A phenylalanine on a short helix, next to an exposed strand edge, marked the binding site on this target, a PilZ domain-containing protein from Desulfobotulus. All structures and verdicts on binding here were computed, not measured.

Target sequence: MEKLFVKNKQATFICPACGFSALRDVSRFLHIQTSIHIRCLCKNCGHQYRVLLERRSFVRKNTSFTGRYKARNNNQHQGVMTVLDISRSGLKMQILIPQMFSAGDILELEFRLDRGSCPVIQREAIVKNILGKKIIGLEFSSSTHTDALGPYLAFL

Starting minibinder, 65 residues: MKKIVKLLIGNTEYEIDRGKMVFIIDDDGEIFEFQFEDREDFDFVFDEVIEEWKLDLKKKKKKKQ

Predicted complex (target, then binder):
Amino acid sequence: MEKLFVKNKQATFICPACGFSALRDVSRFLHIQTSIHIRCLCKNCGHQYRVLLERRSFVRKNTSFTGRYKARNNNQHQGVMTVLDISRSGLKMQILIPQMFSAGDILELEFRLDRGSCPVIQREAIVKNILGKKIIGLEFSSSTHTDALGPYLAFL
Amino acid sequence: MKKIVKLLIGNTEYEIDRGKMVFIIDDDGEIFEFQFEDREDFDFVFDEVIEEWKLDLKKKKKKKQ
């Protein structure tokens, strides 16, 4: 499935059969938390095709944010982690020592940003997916960022 | 409100299935079906479309006068 590229709140839809191209305003759909599957019917040739309107991802940055996690319901379930990437909605972390996680687990995170005064960020996050034994995808409990993380994400 | 809502905003036709969380948009003969996976995202966009529709109705009423 092809992903739509969005620039300046507009996306280009290109029919894979005939090459008909349309530039559409998709701004209405950019403030959502999830991706949208779009089925398109080309007006030029009638071909049906599907594209993914992915919520704009921040450019992935090779990060080495060092941090810690602690499970809310188990103080012994804590450890050191590295933030591999980060967005407004969440982050992906790599843990040093494998731990058992379940989707829906609530973690308290503490990590340090890599620019300026290297401020410490504290966040509550929910486990969304587990990739192998050591890589955990997390969604922040709040999308509102009133600390140093907000400005950091705005200027990535 | 009805499960299936049909609207005209400007020249763009909307058919909205609130149960399935789907927008079908006919924009100058090109048809786009937007399938949402999250109820809160759908409801946010639905509310925005309804407000835009109300504003468009006000515009159309003024032009007929």

In the starting model, the binder's fourth strand paired with the backbone of target His37, Arg39 and Leu41, while its helix lay across target Arg28 and that phenylalanine, Phe29. Each trial placed mutations in the template, the best binder up to that point, and was judged against it.

Trial 1 made p.Phe36Leu in the fourth strand, where the ring had rested against target Phe29 and Ile36. When it was introduced, the predicted complex was far weaker. The binder could no longer be placed reliably. Leucine is also hydrophobic, so the patch probably needed the reach or flat face of the ring.

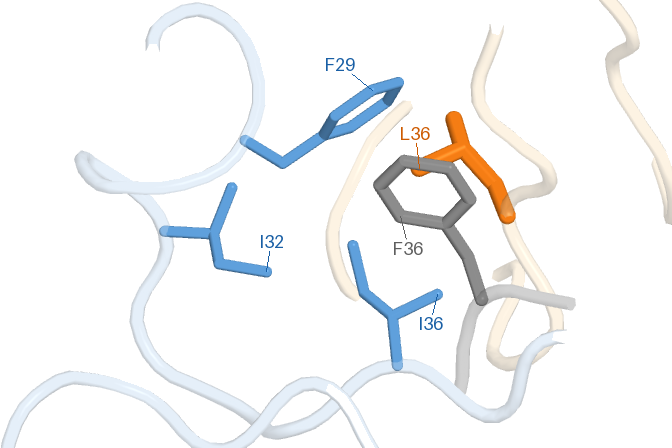
Binder p.Phe36Leu near target Phe29, Ile32 and Ile36, with the old side chain gray, the new one orange and target residues blue. Each close-up shows one of several predicted models, with close polar atoms joined by dashes; some don't hold up in repeat predictions, and the text doesn't count them.

Trial 2 combined p.Phe32Val + p.Phe44Glu + p.Val45Glu. On the strand, Phe32 had contacted target Phe13, Arg24, Ile38 and Cys40; on the helix, Phe44 had grazed target His31, and Val45 had met target Arg28 and Phe29. Given these mutations, the binder was expected to bind far worse, and no trustworthy arrangement emerged. A short, branched residue on the strand or new charges on a hydrophobic helix face could each have been responsible.

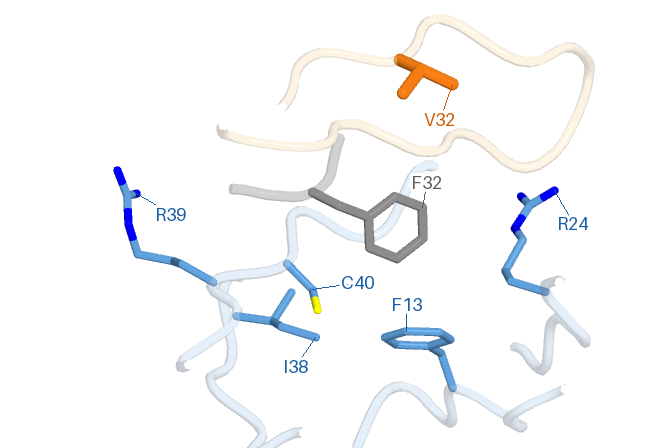
Binder p.Phe32Val with target Phe13, Arg24, Ile38 and Cys40.

Trial 3 introduced p.Leu8Val + p.Asp27Glu + p.Glu48Ile. Leu8, in the first strand, had no lasting target contact; Asp27, in the third, had formed a salt bridge with target Arg24; and Glu48, on the helix, had brushed target Arg28. The modelled interface afterward was plausibly more stable, and this became the template. Glu27 kept the bridge and also lay against target Arg24, while Val8 and Ile48 gained nothing, and binder Val45 and Val49 lost their packing with target Arg28. No single mutation could be credited.

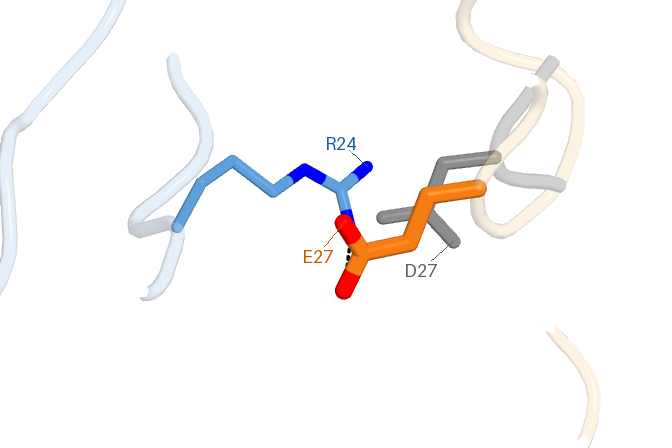
Binder p.Asp27Glu beside target Arg24.

Trial 4 made p.Asp41Glu on the helix. The aspartate had nestled against target Ile32 and Gln33, hydrogen bonding to the backbone of Gln33 and Thr34 and to the Thr34 side chain. Under this mutation, the interface was predicted to become far weaker, with no dependable binding mode. Since the charge was unchanged, the extra methylene probably pushed the carboxylate out of its fit with the target loop.

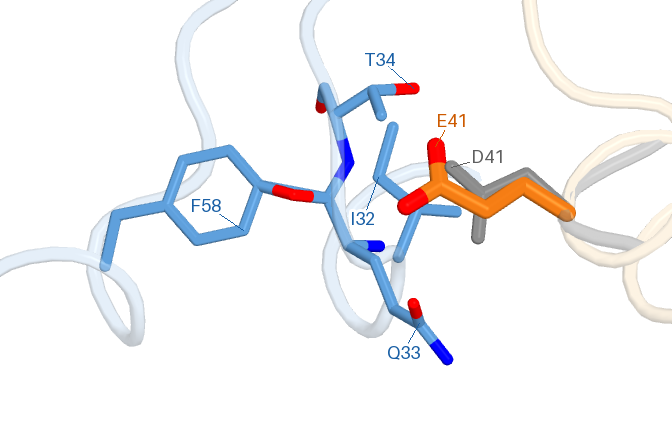
Binder p.Asp41Glu with target Ile32, Gln33 and Thr34.

Trial 5 combined p.Glu33Asp + p.Phe34Tyr + p.Glu52Thr. Strand residue Glu33 had held target Arg39 by backbone pairing, packing and a salt bridge; Phe34 had sat among target Phe29, Ile36 and Ile38; and helix residue Glu52 had bridged to target Arg28. The computed verdict on this set was strongly unfavorable. The binder's position became uncertain, leaving a hydroxyl in a hydrophobic patch and disrupted salt bridges as possible causes.

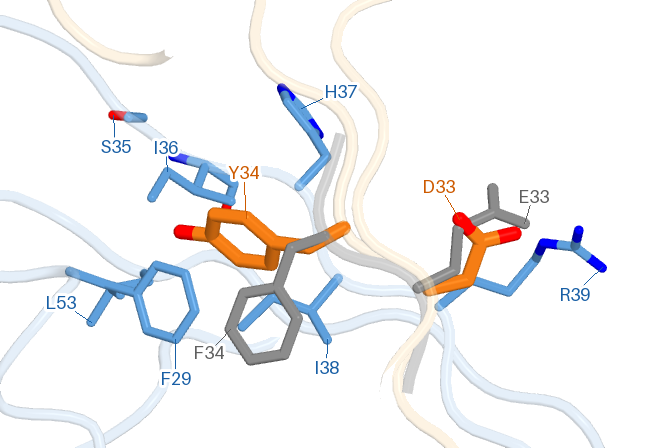
Binder p.Glu33Asp + p.Phe34Tyr with target Phe29, Ile36, Ile38 and Arg39.

Trial 6 made p.Gln35His, at a strand position that had paired with target His37 through the backbone alone. When histidine was introduced, the predicted complex was tighter, and the mutation joined the template. The pairing persisted, and the new ring leaned on target His37, which likely reinforced the junction between the strands.

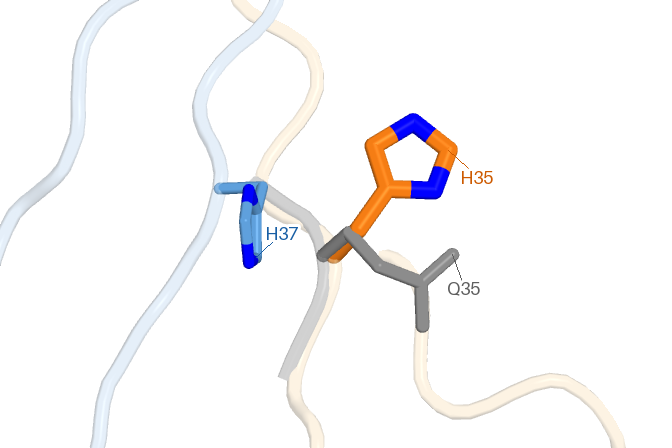
Binder p.Gln35His beside target His37.

Trial 7 took p.Glu33Asp alone, shortening the side chain that had lain along target Arg39 and paired with its charge. Given aspartate here, the binder was expected to bind far worse. It found no convincing placement, so this mutation might have sufficed in trial 5. Aspartate has less reach and suits strands less well, and either could have mattered.

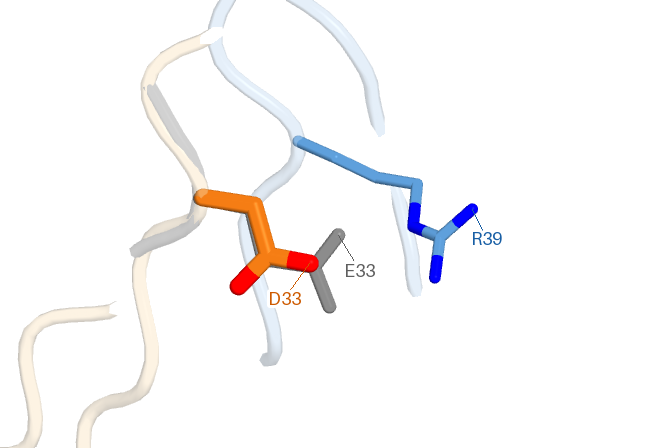
Binder p.Glu33Asp beside target Arg39.

Trial 8 made p.Glu27Tyr, replacing the acid that had both leaned on and bridged to target Arg24. The modelled interface afterward was plausibly about as stable as before, and the template kept Glu27. Tyrosine stayed against the arginine without a salt bridge, suggesting that an aromatic contact could stand in for the charge pair.

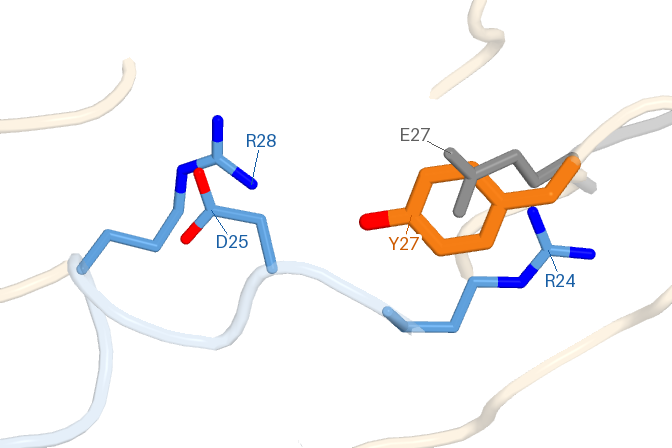
Binder p.Glu27Tyr with target Arg24, Asp25 and Arg28.

Trial 9 introduced p.Leu7Ile + p.Glu27Arg + p.Phe32Leu. First-strand Leu7 had no persistent target contact, whereas Glu27 and Phe32 had both met target Arg24, with Phe32 also touching target Phe13, Ile38 and Cys40. Under these mutations, the interface was predicted to become weaker. Arg27 sat close to the like charge of target Arg24, and Leu32 lost target Phe13, although binder Tyr14 and Val49 gained packing with target Arg28. Repulsion was a reasonable suspect, but was not isolated.

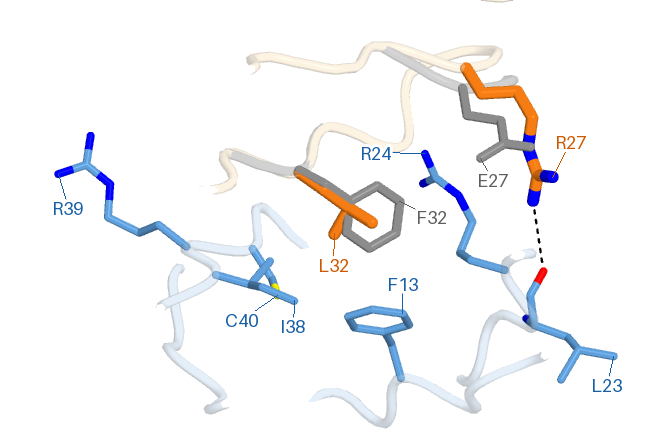
Binder p.Glu27Arg + p.Phe32Leu with target Phe13, Arg24, Ile38 and Cys40.

Trial 10 made p.Phe32Ile, exchanging the ring that had lain among target Phe13, Arg24, Ile38 and Cys40. Its computed effect on binding was strongly unfavorable, and no reliable complex resulted. Like valine, isoleucine branches right beside the backbone, a shape that may have fitted this pocket poorly.

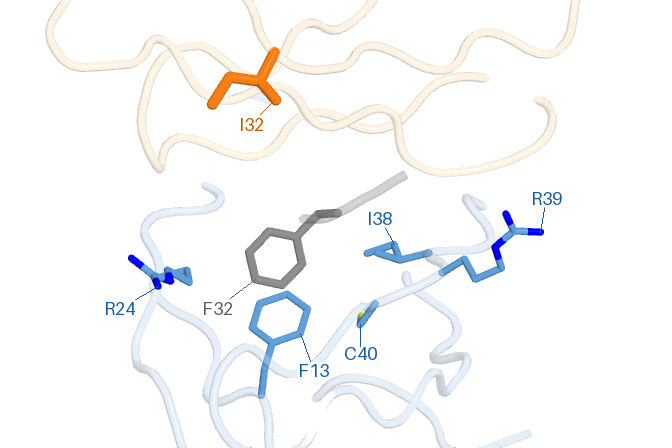
Binder p.Phe32Ile with target Phe13, Arg24, Ile38 and Cys40.

Trial 11 paired p.Phe32Leu + p.Phe36Leu, replacing the strand's rings at the target's Phe13 pocket and its Phe29 and Ile36 patch, respectively. When both were introduced, the predicted complex was far weaker, with the binder's location unresolved. In light of trial 1, losing Phe36 was probably enough to explain this.

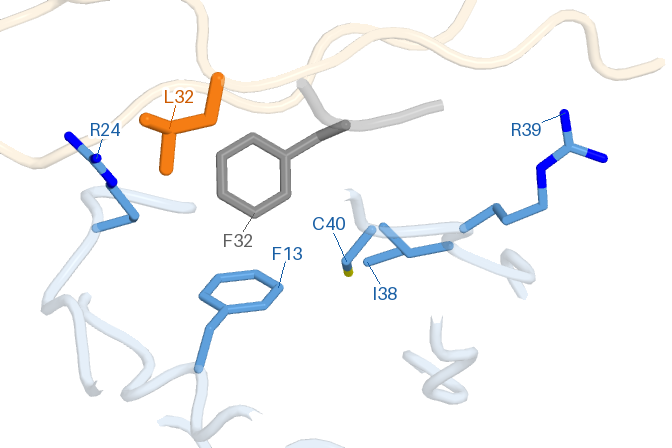
Binder p.Phe32Leu near target Phe13, Arg24, Ile38 and Cys40.

Trial 12 combined p.Phe34Asn + p.Glu51Arg + p.Glu52Gln. Phe34 had covered target Phe29, Ile36 and Ile38; on the helix, Glu51 had no regular partner and Glu52 had bridged to target Arg28. Given this set, the binder was expected to bind far worse, and it could not be positioned with confidence. A small polar residue in the hydrophobic center seemed the likeliest cause, though the charge changes could have contributed.

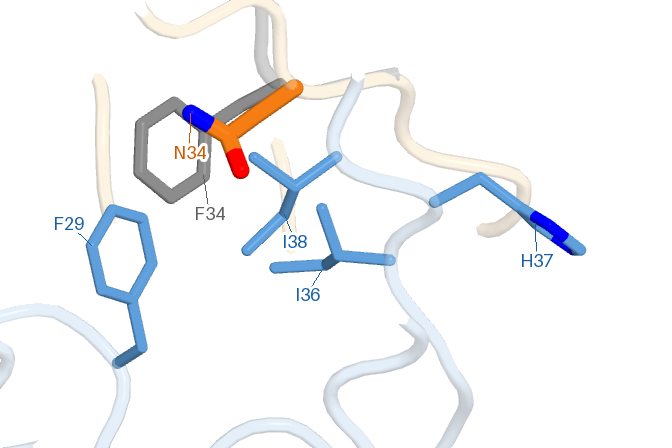
Binder p.Phe34Asn with target Phe29, Ile36 and Ile38.

Trial 13 made p.Asp47Asn, at a helix position that had no sustained contact with the target. The modelled interface afterward was plausibly far more stable, and Asn47 entered the template. It hydrogen bonded to the backbone of target His145 and Asp147 and rested on His145 and Thr146. Elsewhere, binder Asp28 gained a backbone hydrogen bond and salt bridge with target Lys43, and binder Asp38 bonded to target Gln33, while binder Glu37 lost its bond to target Ser35. An amide can donate hydrogen bonds where a carboxylate cannot, and removing a charge near target Asp147 may also have helped.

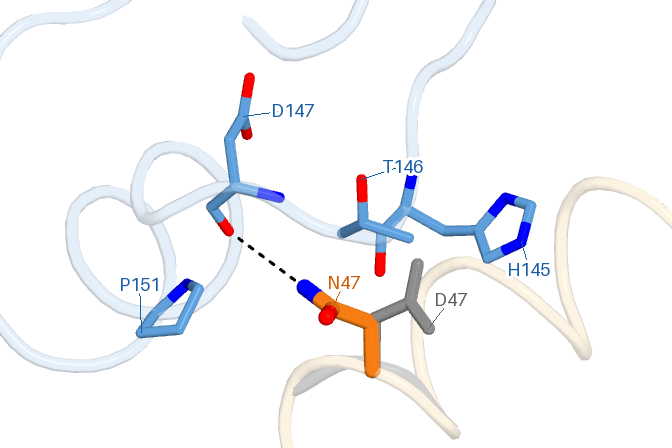
Binder p.Asp47Asn with target His145, Thr146 and Asp147.

Trial 14 paired p.Asp28Leu + p.Phe44Leu. Loop residue Asp28 had held target Lys43, and Phe44 had by then settled against target His31, Arg88 and Gly150. Under these mutations, the interface was predicted to become far weaker. Leu28 only skimmed the lysine, and Leu44 retained just the histidine. Binder Asp38 and Glu40 also lost hydrogen bonds to target Gln33, and binder Ile25 left target Phe29. Both mutations shed contacts, so either might have driven the decline.

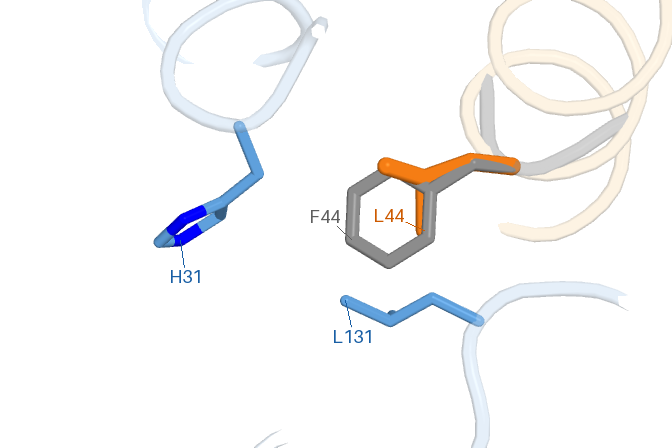
Binder p.Phe44Leu with target His31 and Leu131.

Trial 15 took p.Phe32Leu alone, in the pocket formed by target Phe13, Arg24, Ile38 and Cys40. The computed verdict was essentially no effect, and the template kept Phe32. Leucine reached the same partners, although binder Ile48 slipped off target Arg28. The pocket apparently accepted a nonaromatic side chain that branched farther out than valine or isoleucine, which pointed toward the accompanying mutations in trials 9 and 11.

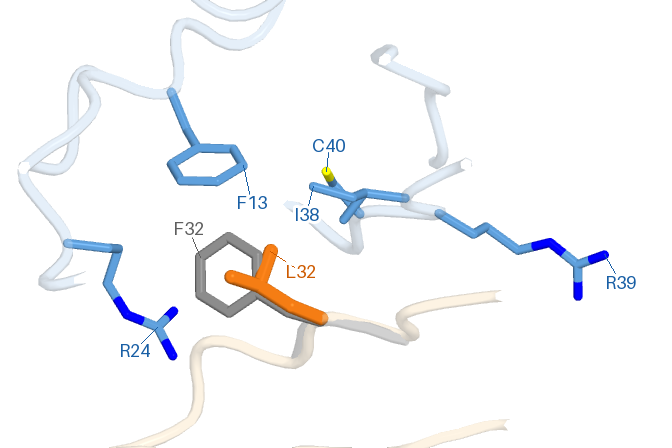
Binder p.Phe32Leu among target Phe13, Arg24, Ile38 and Cys40.

Trial 16 paired p.Glu30Met + p.Glu51Tyr. Glu30, at the start of the fourth strand, had bridged to target Arg24 and touched Lys43, while Glu51 had come to rest on target Pro151. When both were introduced, the predicted complex was tighter, and both were kept. Met30 reached target Phe13, Phe20 and Tyr49, and Tyr51 spread over target Asp147, Ala148 and Pro151. Binder Asp28 now bridged to target Arg24, and binder Asp26 and Gly29 engaged target Lys43, while binder Tyr14, Ile25 and Glu27 gave up some contact. Broader hydrophobic burial likely helped, though the mutations' shares could not be separated.

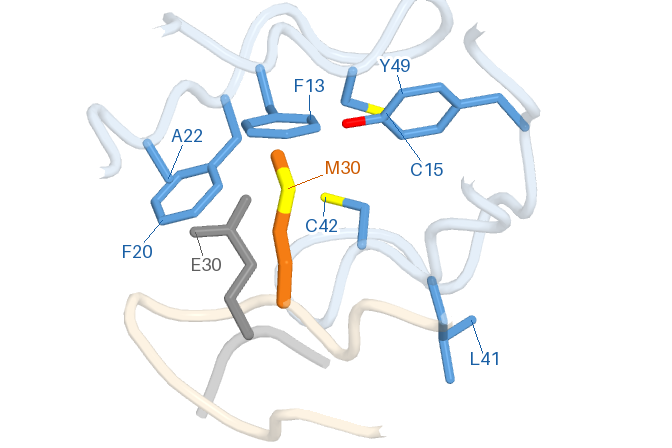
Binder p.Glu30Met with target Phe13, Phe20 and Tyr49.

That design was the best overall, with predicted binding far better than at the start. It carried p.Leu8Val + p.Asp27Glu + p.Glu30Met + p.Gln35His + p.Asp47Asn + p.Glu48Ile + p.Glu51Tyr.

Final sequence: MKKIVKLVIGNTEYEIDRGKMVFIIDEDGMIFEFHFEDREDFDFVFNIVIYEWKLDLKKKKKKKQ

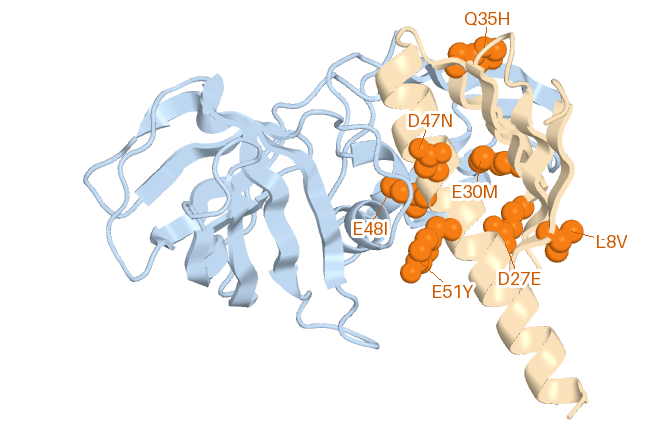
The whole final complex, with the target pale blue, the binder pale orange and side chains that differ from the start as orange spheres.

The predictions favored a binder strand paired along target His37 to Leu41, with a hydrophobic face: phenylalanine at binder positions 34 and 36 over target Phe29 and Ile36, and phenylalanine or leucine at 32. On the strand's other face, they favored glutamate at 33 for target Arg39 and histidine at 35 for target His37. On the binder helix, they preferred short polar side chains matched to target loop backbones, with aspartate at 41 and asparagine at 47. Binder Met30 and Tyr51 were supported only as a pair, as was retaining Asp28 and Phe44, while position 27 accepted glutamate or tyrosine beside target Arg24.

The predictions disfavored isoleucine at binder position 32, leucine at 36, and even the charge-preserving swaps at 33 and 41. On the less certain evidence of combined mutations, they also argued against valine at 32, polar groups at 34, and a positive charge facing target Arg24.